# Side-Chain Recognition Between a Nanobody and an Archaeal Cupin

The target was a cupin type-2 domain-containing protein from a Candidatus Bathyarchaeota archaeon.

Target sequence: MEEESMIRVLRTGRESRELLPRDATGGLKVGLTCLAPGENVGAHSTGQNEEVLVVLAGRGLLRADGGEHEISEGCVAYIGPWTEHDVVNTGDGTLAYIYVVAPVGR

Starting nanobody, numbered sequentially along the chain: QVQLQESGGGLVQAGGSLRLSCAASGSTISTISSGWYRQAPGKEREFVAGINRRGYIDYADSVKGRFTISRDNAKNTVYLQMNSLKPEDTAVYYCAVRKGGVGLEALESGSNIDYWGQGTQVTVSS

Modelled complex:
């Protein structure tokens, strides 16, 4: 693992993977999620974090707070702390997005 | 009903190793997400390591490089190899299973766990 660089530039690739682990940043966790048609991430909570999704390709649903929100290429979605959510690929191609998770302060 | 039985805990000196096992029944481990959590006295249960049905693996920052999660589908068992143990690793370790989902980002979350094991004590002396 490379440490200490103040500037890091990464290529996302085409498969799910962690891009910037939390221990390599000041608290951010960044990754790429790629879902095949019909796949989902799995319901989970943000806990003491906030999260942003940036959709790179495809379309799907963000399920949160008992509702469903359509997401597709170009969308930016914010998910606040203590929010249970899931992401489902409802398209016929790959749904790819970047997730950024950061701890919230007080 | 899914049942999870942990084993392999015990007392070990700092710097030592232990391997935890979690035998599952009532579900096929290769089709679900499974993982390890731990709880020290007076603290909240925290994520240690997880593996989903696609084989994606995640670790808590505090154990990266020291712990390795794996599974043996033929024995329907999930393992946690713990090396270079430290006193702060002392805790009750729980096996956990979550149905559904293939997302890497969900593995760290302790929410929506479907089944928990009874726990096994790990004590690391200085």
């Amino acid at each position: 693992m490379e440490e200490e660089s103040m500037i890091r530039v990464l290529r996302t690739g085409r498969e799910s993977r962690e891009l910037l682990p939390r221990d390599a940043t000041g608290g951010l966790k960044v990754g790429l999620t790629c879902l095949a048609p019909g796949e989902n991430v799995g319901a989970h909570s943000t806990g003491q974090n906030e999260e942003v999704l940036v959709v790179l390709a495809g379309r799907g649903l963000l399920r949160a707070d008992g509702g469903e929100h359509e997401i597709s290429e170009g969308c930016v979605a914010y998910i606040g702390p203590w929010t249970e959510h899931d992401v489902v690929n409802t398209g016929d191609g790959t749904l790819a997005y970047i997730y950024v998770v950061a701890p919230v302060g007080r | 009903q899914v049942q999870l039985q942990e084993s392999g805990g015990g007392l070990v000196q700092a710097g030592g190793s232990l391997r935890l096992s979690c035998a599952a029944s009532g579900s096929t481990i290769s089709t679900i997400s499974s993982g390890w959590y731990r709880q020290a006295p007076g603290k909240e249960r925290e994520f240690v390591a997880g593996i989903n049905r696609r084989g994606y693996i995640d670790y808590a920052d505090s154990v990266k490089g020291r712990f390795t999660i794996s599974r043996d589908n033929a024995k329907n068992t999930v393992y946690l190899q713990m090396n270079s143990l430290k006193p702060e690793d002392t805790a009750v370790y729980y096996c956990a299973v979550r149905k559904g989902g293939v997302g890497l980002e969900a593995l760290e979350s302790g929410s929506n766990i479907d089944y928990w094991g009874q726990g096994t004590q790990v004590t690391v002396s200085s």

All structures were predicted, and each effect reflects a computed assessment of the interface, not a measurement.

## 1. G100D

The CDR3 mutation G100D increased predicted affinity. Gly100 had made no lasting contact, whereas Asp100 hydrogen-bonded to target Asn40. Nearby, binder Arg98 gained a hydrogen bond to the backbone of target Ala43, and binder Ala106 settled against target Val41 and Gly42. These gains apparently outweighed the like charge of target Asp86 and a lost bond between binder Glu105 and target Tyr97. This variant became the parent.

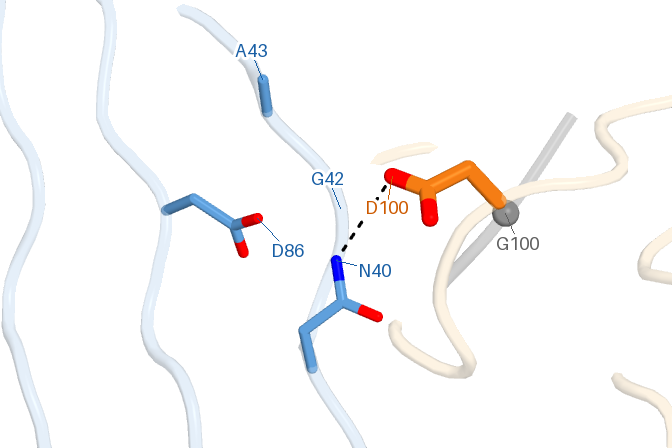
G100D, with the old residue in gray, the new in orange, and target Asn40, Gly42, Ala43 and Asp86 in blue. Only one of the repeated predictions is pictured each time, with dashes for its possible hydrogen bonds; a bond that most other predictions lack is treated as absent in the text.

## 2. D100N and N112R

Combining D100N and N112R in CDR3 gave a far poorer predicted binder, with no reliable placement on the target. Asn100 removed a charge, while Arg112 replaced a compact amide that had hydrogen-bonded to target Glu84 and the Ala43 backbone. Either mutation could have been responsible.

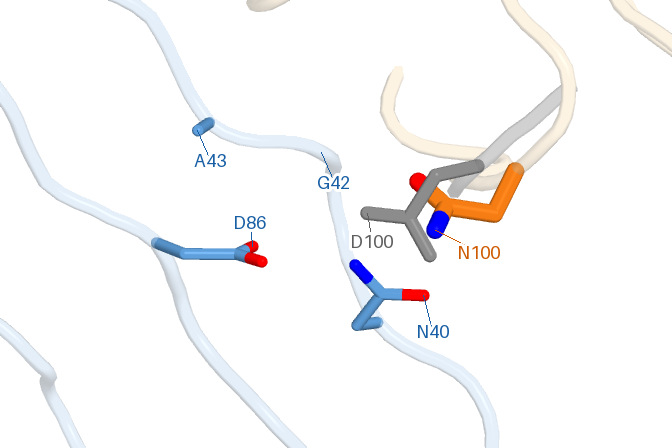
D100N beside target Asn40, Gly42, Ala43 and Asp86.

## 3. G103D and S109G

With G103D and S109G in CDR3, the variant scored far below the parent. Gly103 had formed a backbone hydrogen bond with target Val41, and Ser109 had rested against target His44. No dependable complex emerged, so crowding at position 103 could not be distinguished from lost packing at 109.

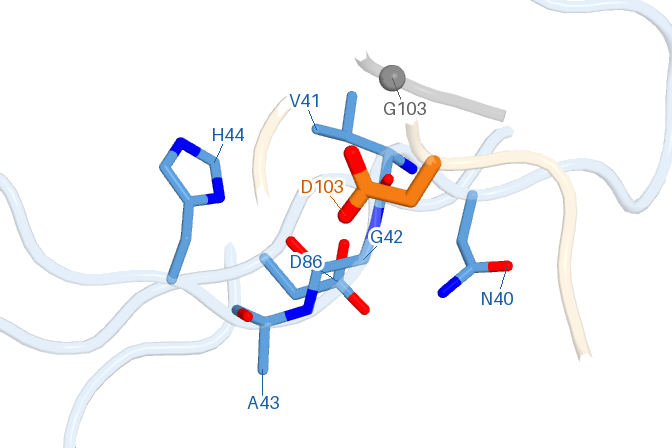
G103D superimposed on the parent's pose, near target Asn40, Val41, His44 and Asp86.

## 4. S109T

S109T left predicted affinity essentially unchanged. Thr109 exchanged packing against target His44 for a backbone hydrogen bond with target Ser45. Binder Glu105 regained its bond to target Tyr97, but binder Arg98 lost its bond to target Ala43. The changes may have cancelled out, and the parent was retained.

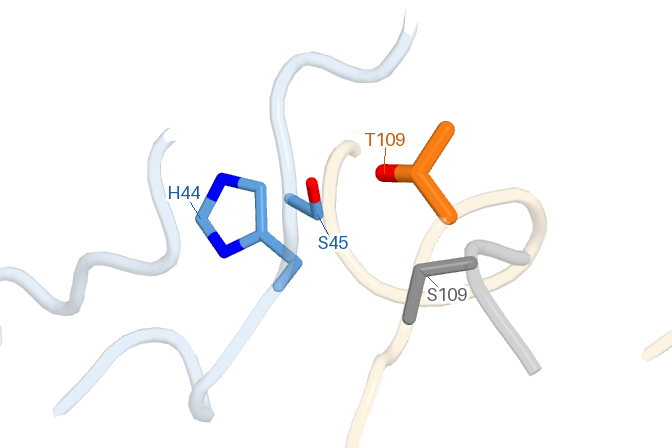
S109T beside target His44 and Ser45.

## 5. G101F and S111T

The CDR3 pair G101F and S111T was predicted to impair binding severely. Gly101 had only grazed the target loop from Asn40 to Gly42, as had Ser111 from Ala43 to Ser45. A phenyl ring may have disrupted a turn suited to glycine, but the binding geometry was uncertain and neither mutation was tested alone.

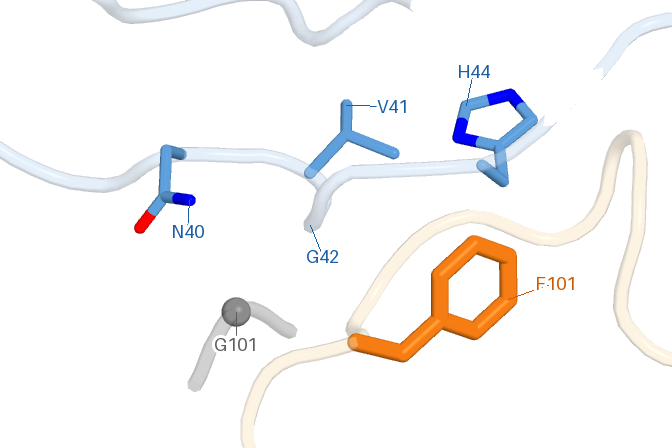
G101F near target Asn40, Val41, Gly42 and His44.

## 6. R98N and S109H

The modelled interaction got weaker with R98N and S109H in CDR3. Arg98 had lain against target Gly42 and bonded to the Ala43 backbone, contacts that the shorter Asn98 did not maintain. His109 traded target His44 for a backbone bond with Ser45. Threonine had made that trade without net cost, which cast suspicion on Asn98 without isolating it.

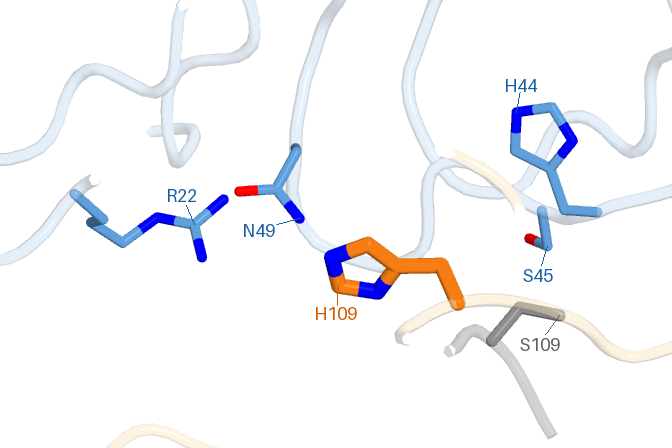
S109H among target Arg22, His44, Ser45 and Asn49.

## 7. V102L

Predicted affinity decreased with V102L in CDR3. Like valine, Leu102 packed against target Glu39 and paired its backbone with target Asn40 and Val41. Binder Glu108 replaced binder Asp58 as a like charge near target Glu18, but the contacts offered no clear explanation.

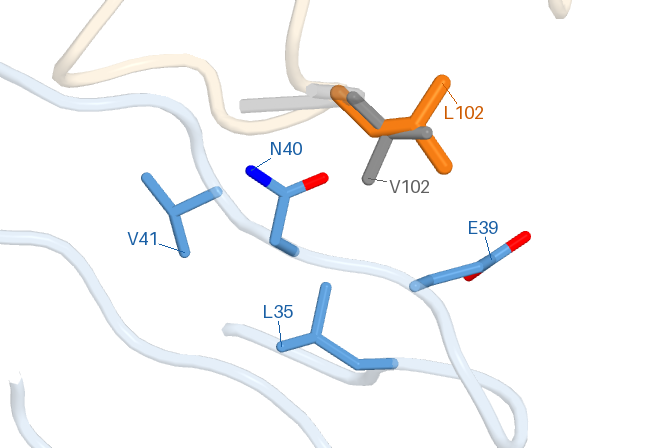
V102L beside target Leu35, Glu39, Asn40 and Val41.

## 8. R53H and G101H

R53H in CDR2, together with G101H in CDR3, produced a much poorer predicted binder that could not be positioned with confidence. Arg53 had merely brushed target Glu39. Since this variant and variant 5 both put a ring at position 101, a need for glycine there was plausible, though unproven.

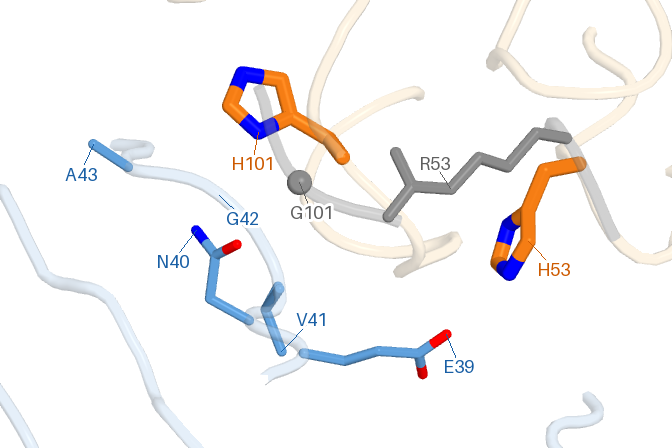
G101H and R53H along the target segment from Glu39 to Ala43.

## 9. R54Y

The CDR2 variant R54Y scored about level with the parent and was not carried forward. Arg54 had formed a salt bridge with target Glu39 and a hydrogen bond to the target Cys34 backbone. Tyr54 instead hydrogen-bonded to Glu39 and packed against it, which seemed to compensate.

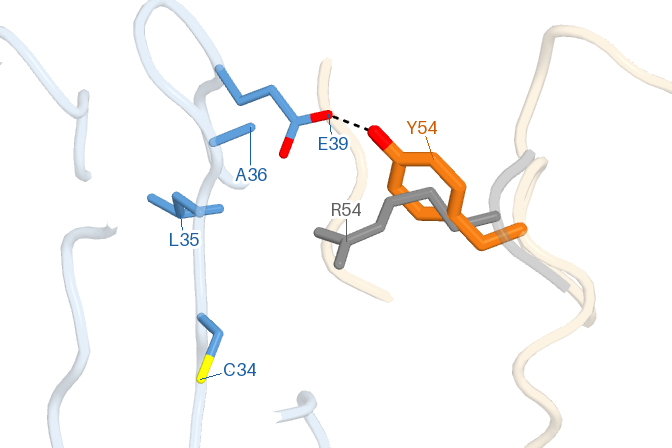
R54Y near target Cys34, Leu35, Ala36 and Glu39.

## 10. R98A

R98A sharply decreased predicted affinity, leaving no trustworthy binding mode. A methyl group presumably could not replace the reach of arginine toward target Gly42 and Ala43, nor could it donate a hydrogen bond. This single mutation supported the suspicion raised by Asn98.

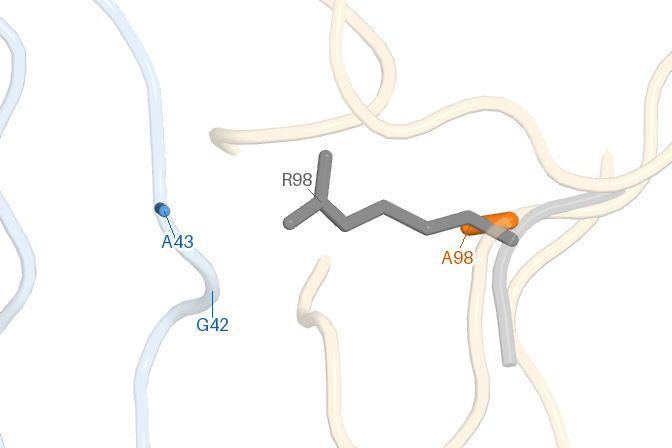
R98A overlaid on the parent's pose, with target Gly42 and Ala43.

## 11. V102A

V102A was predicted to impair binding. Ala102 preserved the contacts with target Glu39, Asn40 and Val41, and binder Glu105 even recovered its bond to target Tyr97, so the contacts did not account for the decline. With larger and smaller residues both disfavored, valine may simply have fitted best.

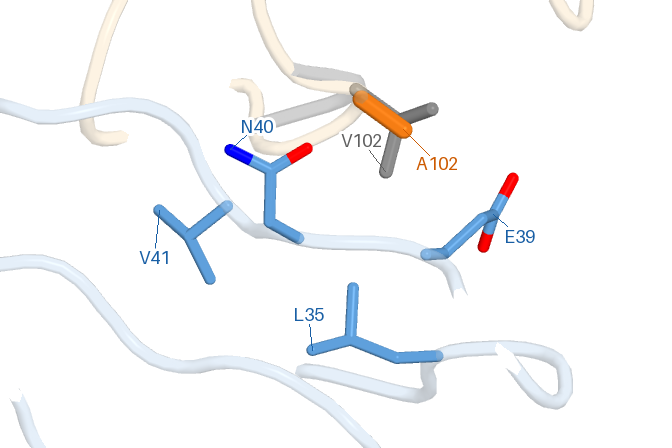
V102A beside target Leu35, Glu39, Asn40 and Val41.

## 12. G103R

With G103R, the modelled interaction became far weaker, and the nanobody had no well-defined position. The backbone bond from Gly103 to target Val41 probably required a close approach or a conformation that a bulky side chain prevented.

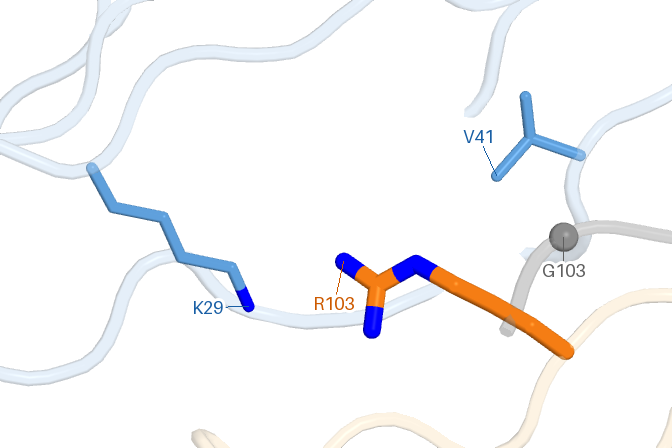
G103R placed on the parent's pose, near target Lys29 and Val41.

## 13. E105R

The CDR3 charge reversal E105R scored far below the parent. Glu105 had hydrogen-bonded to target Thr33, on a strand, and packed against target Val41. Arginine is longer and donates hydrogen bonds where glutamate accepts them. Without a reliable complex, the effects of size and charge could not be separated.

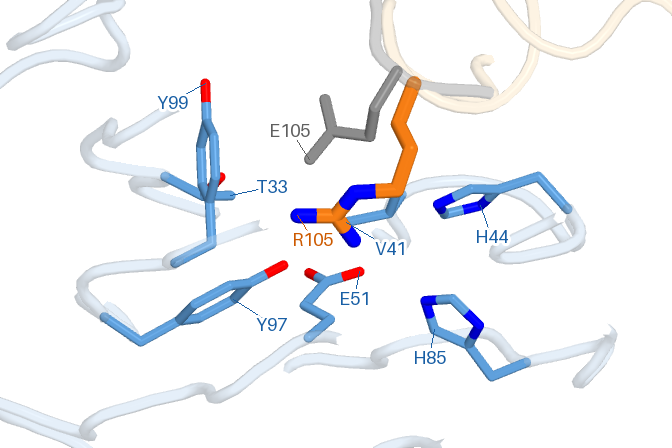
E105R superimposed on the parent's pose, among target Thr33, Val41, Glu51, Tyr97 and Tyr99.

## 14. Y56S and R98K

Y56S in CDR2, together with R98K in CDR3, gave a better predicted binder. Ser56 gave up the packing of tyrosine against target Glu15 and Ser16, while Lys98, still long and cationic, kept the contacts with target Gly42 and Ala43. Binder Arg54 and Glu105 gained packing against target Glu39 and Tyr99, respectively, although binder Lys64 lost its salt bridge to target Glu18. Neither mutation could be credited alone, and both entered the new parent.

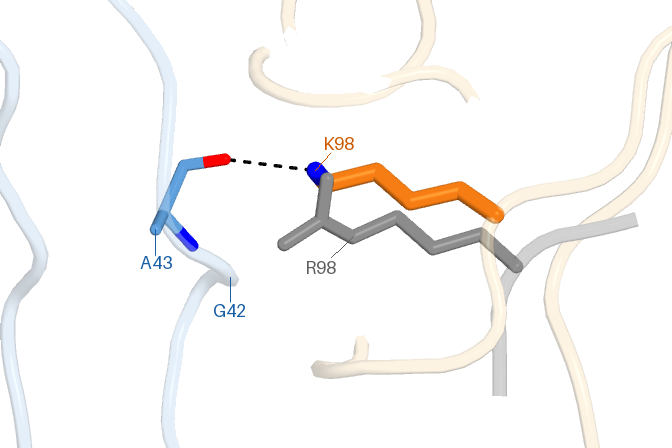
R98K beside target Gly42 and Ala43.

## 15. R54S

R54S weakened the modelled interaction. Ser54 retained none of the contacts of arginine with target Cys34 and Glu39. Given the earlier tolerance of tyrosine, reaching Glu39 appeared to matter more than carrying a positive charge.

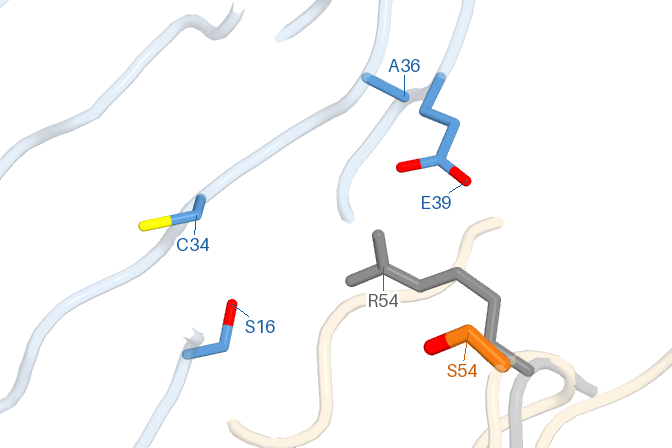
R54S near target Ser16, Cys34, Ala36 and Glu39.

## 16. S109T

On the parent containing Ser56 and Lys98, S109T was predicted to improve binding, and it was carried forward. Unlike in variant 4, Thr109 stayed against target His44, although binder Ala106 lost its packing with target Val41 and Gly42. The added methyl group may have fitted better in this background, but the contacts did not establish why.

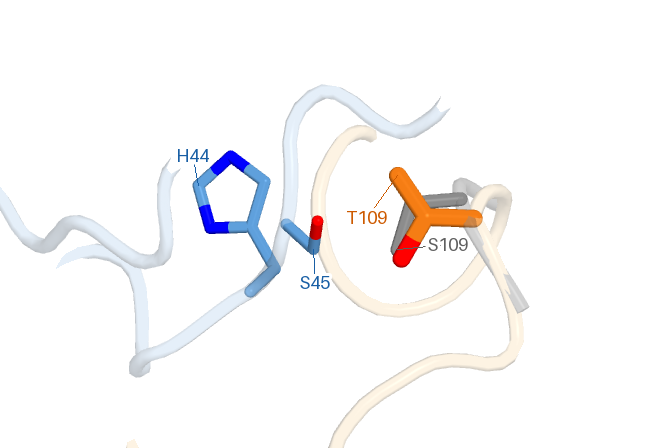
S109T with target His44 and Ser45.

## 17. D100L

Predicted affinity decreased steeply with D100L, and no convincing complex was obtained. The leucine side chain could not reproduce the hydrogen bond to target Asn40. Because glycine had allowed a complex without that bond, hydrophobic bulk at this polar site was probably an additional burden.

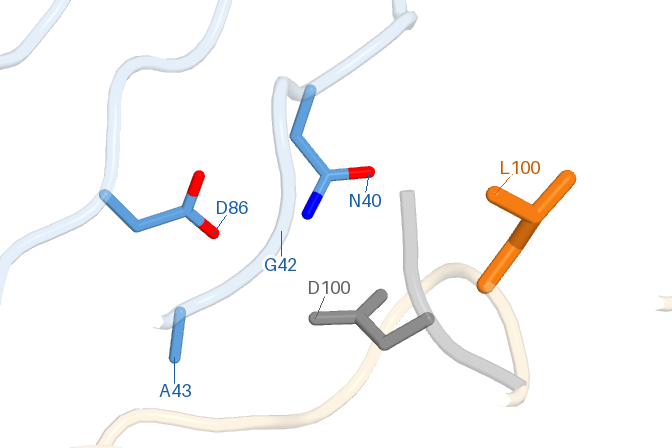
D100L overlaid on the parent's pose, near target Asn40, Gly42, Ala43 and Asp86.

## 18. D100G

The reversion D100G scored below the parent. Gly100 lost the bond to target Asn40 and only skimmed target Val41 and Gly42. As in variant 1, the polar contact seemed worth the proximity of aspartate to target Asp86.

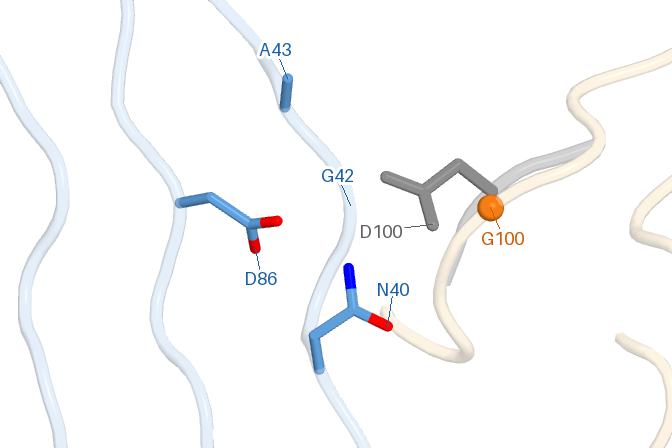
D100G beside target Asn40, Gly42, Ala43 and Asp86.

## 19. G103I

G103I was a far poorer predicted binder, with no credible docking geometry. Branched isoleucine probably obstructed the backbone pairing with target Val41. Its resemblance in outcome to arginine, and to aspartate in a double mutant, suggested a constraint of space or conformation more than charge.

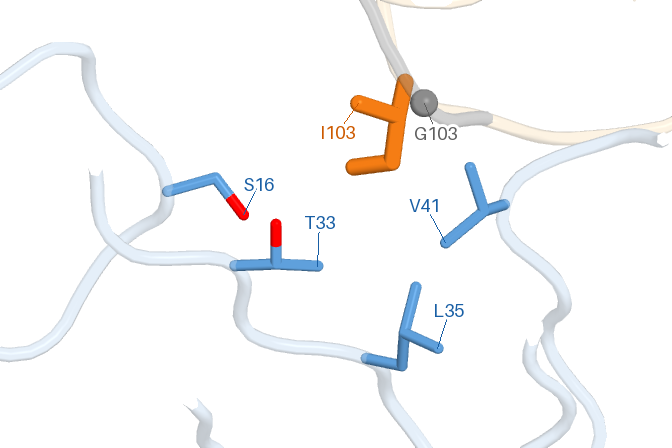
G103I near target Ser16, Thr33, Leu35 and Val41.

## The final design

The best design was variant 16, carrying Y56S, R98K, G100D and S109T. It was a far better predicted binder than the starting nanobody, and its interface was modelled with confidence.

Final sequence: QVQLQESGGGLVQAGGSLRLSCAASGSTISTISSGWYRQAPGKEREFVAGINRRGSIDYADSVKGRFTISRDNAKNTVYLQMNSLKPEDTAVYYCAVKKDGVGLEALETGSNIDYWGQGTQVTVSS

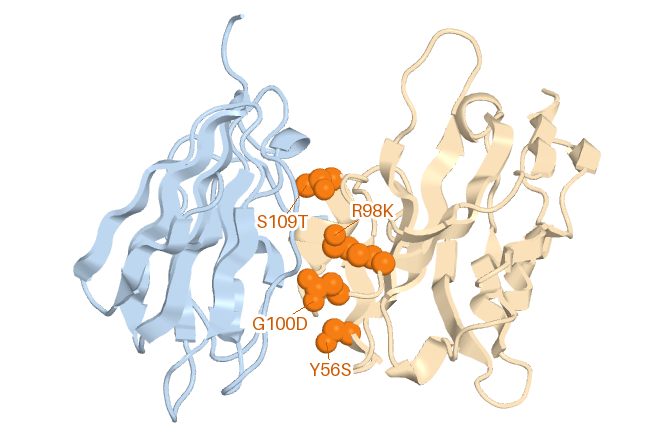
The final complex, with the target in pale blue, the binder in pale orange, and side chains that differ from the start as orange spheres.

## What this target wants from a binder

The predictions favored a CDR3 that paired its backbone with the target loop at Asn40 and Val41, using valine at binder position 102 and glycine at 103. Around this core, they favored Asp100 for bonding to target Asn40, a long cationic donor at 98 for the target Ala43 backbone, and Glu105 for target Thr33. Threonine at 109, against target His44, helped only in the later background. In CDR2, position 54 called for a side chain long enough to engage target Glu39, whereas the ring at 56 was dispensable, at least alongside Lys98.

The predictions disfavored bulk at binder position 103, leucine at 100, arginine at 105, resizing Val102, and short residues at 54 or 98. They also supported keeping binder Gly101 and Asn112, though only on the evidence of paired mutations.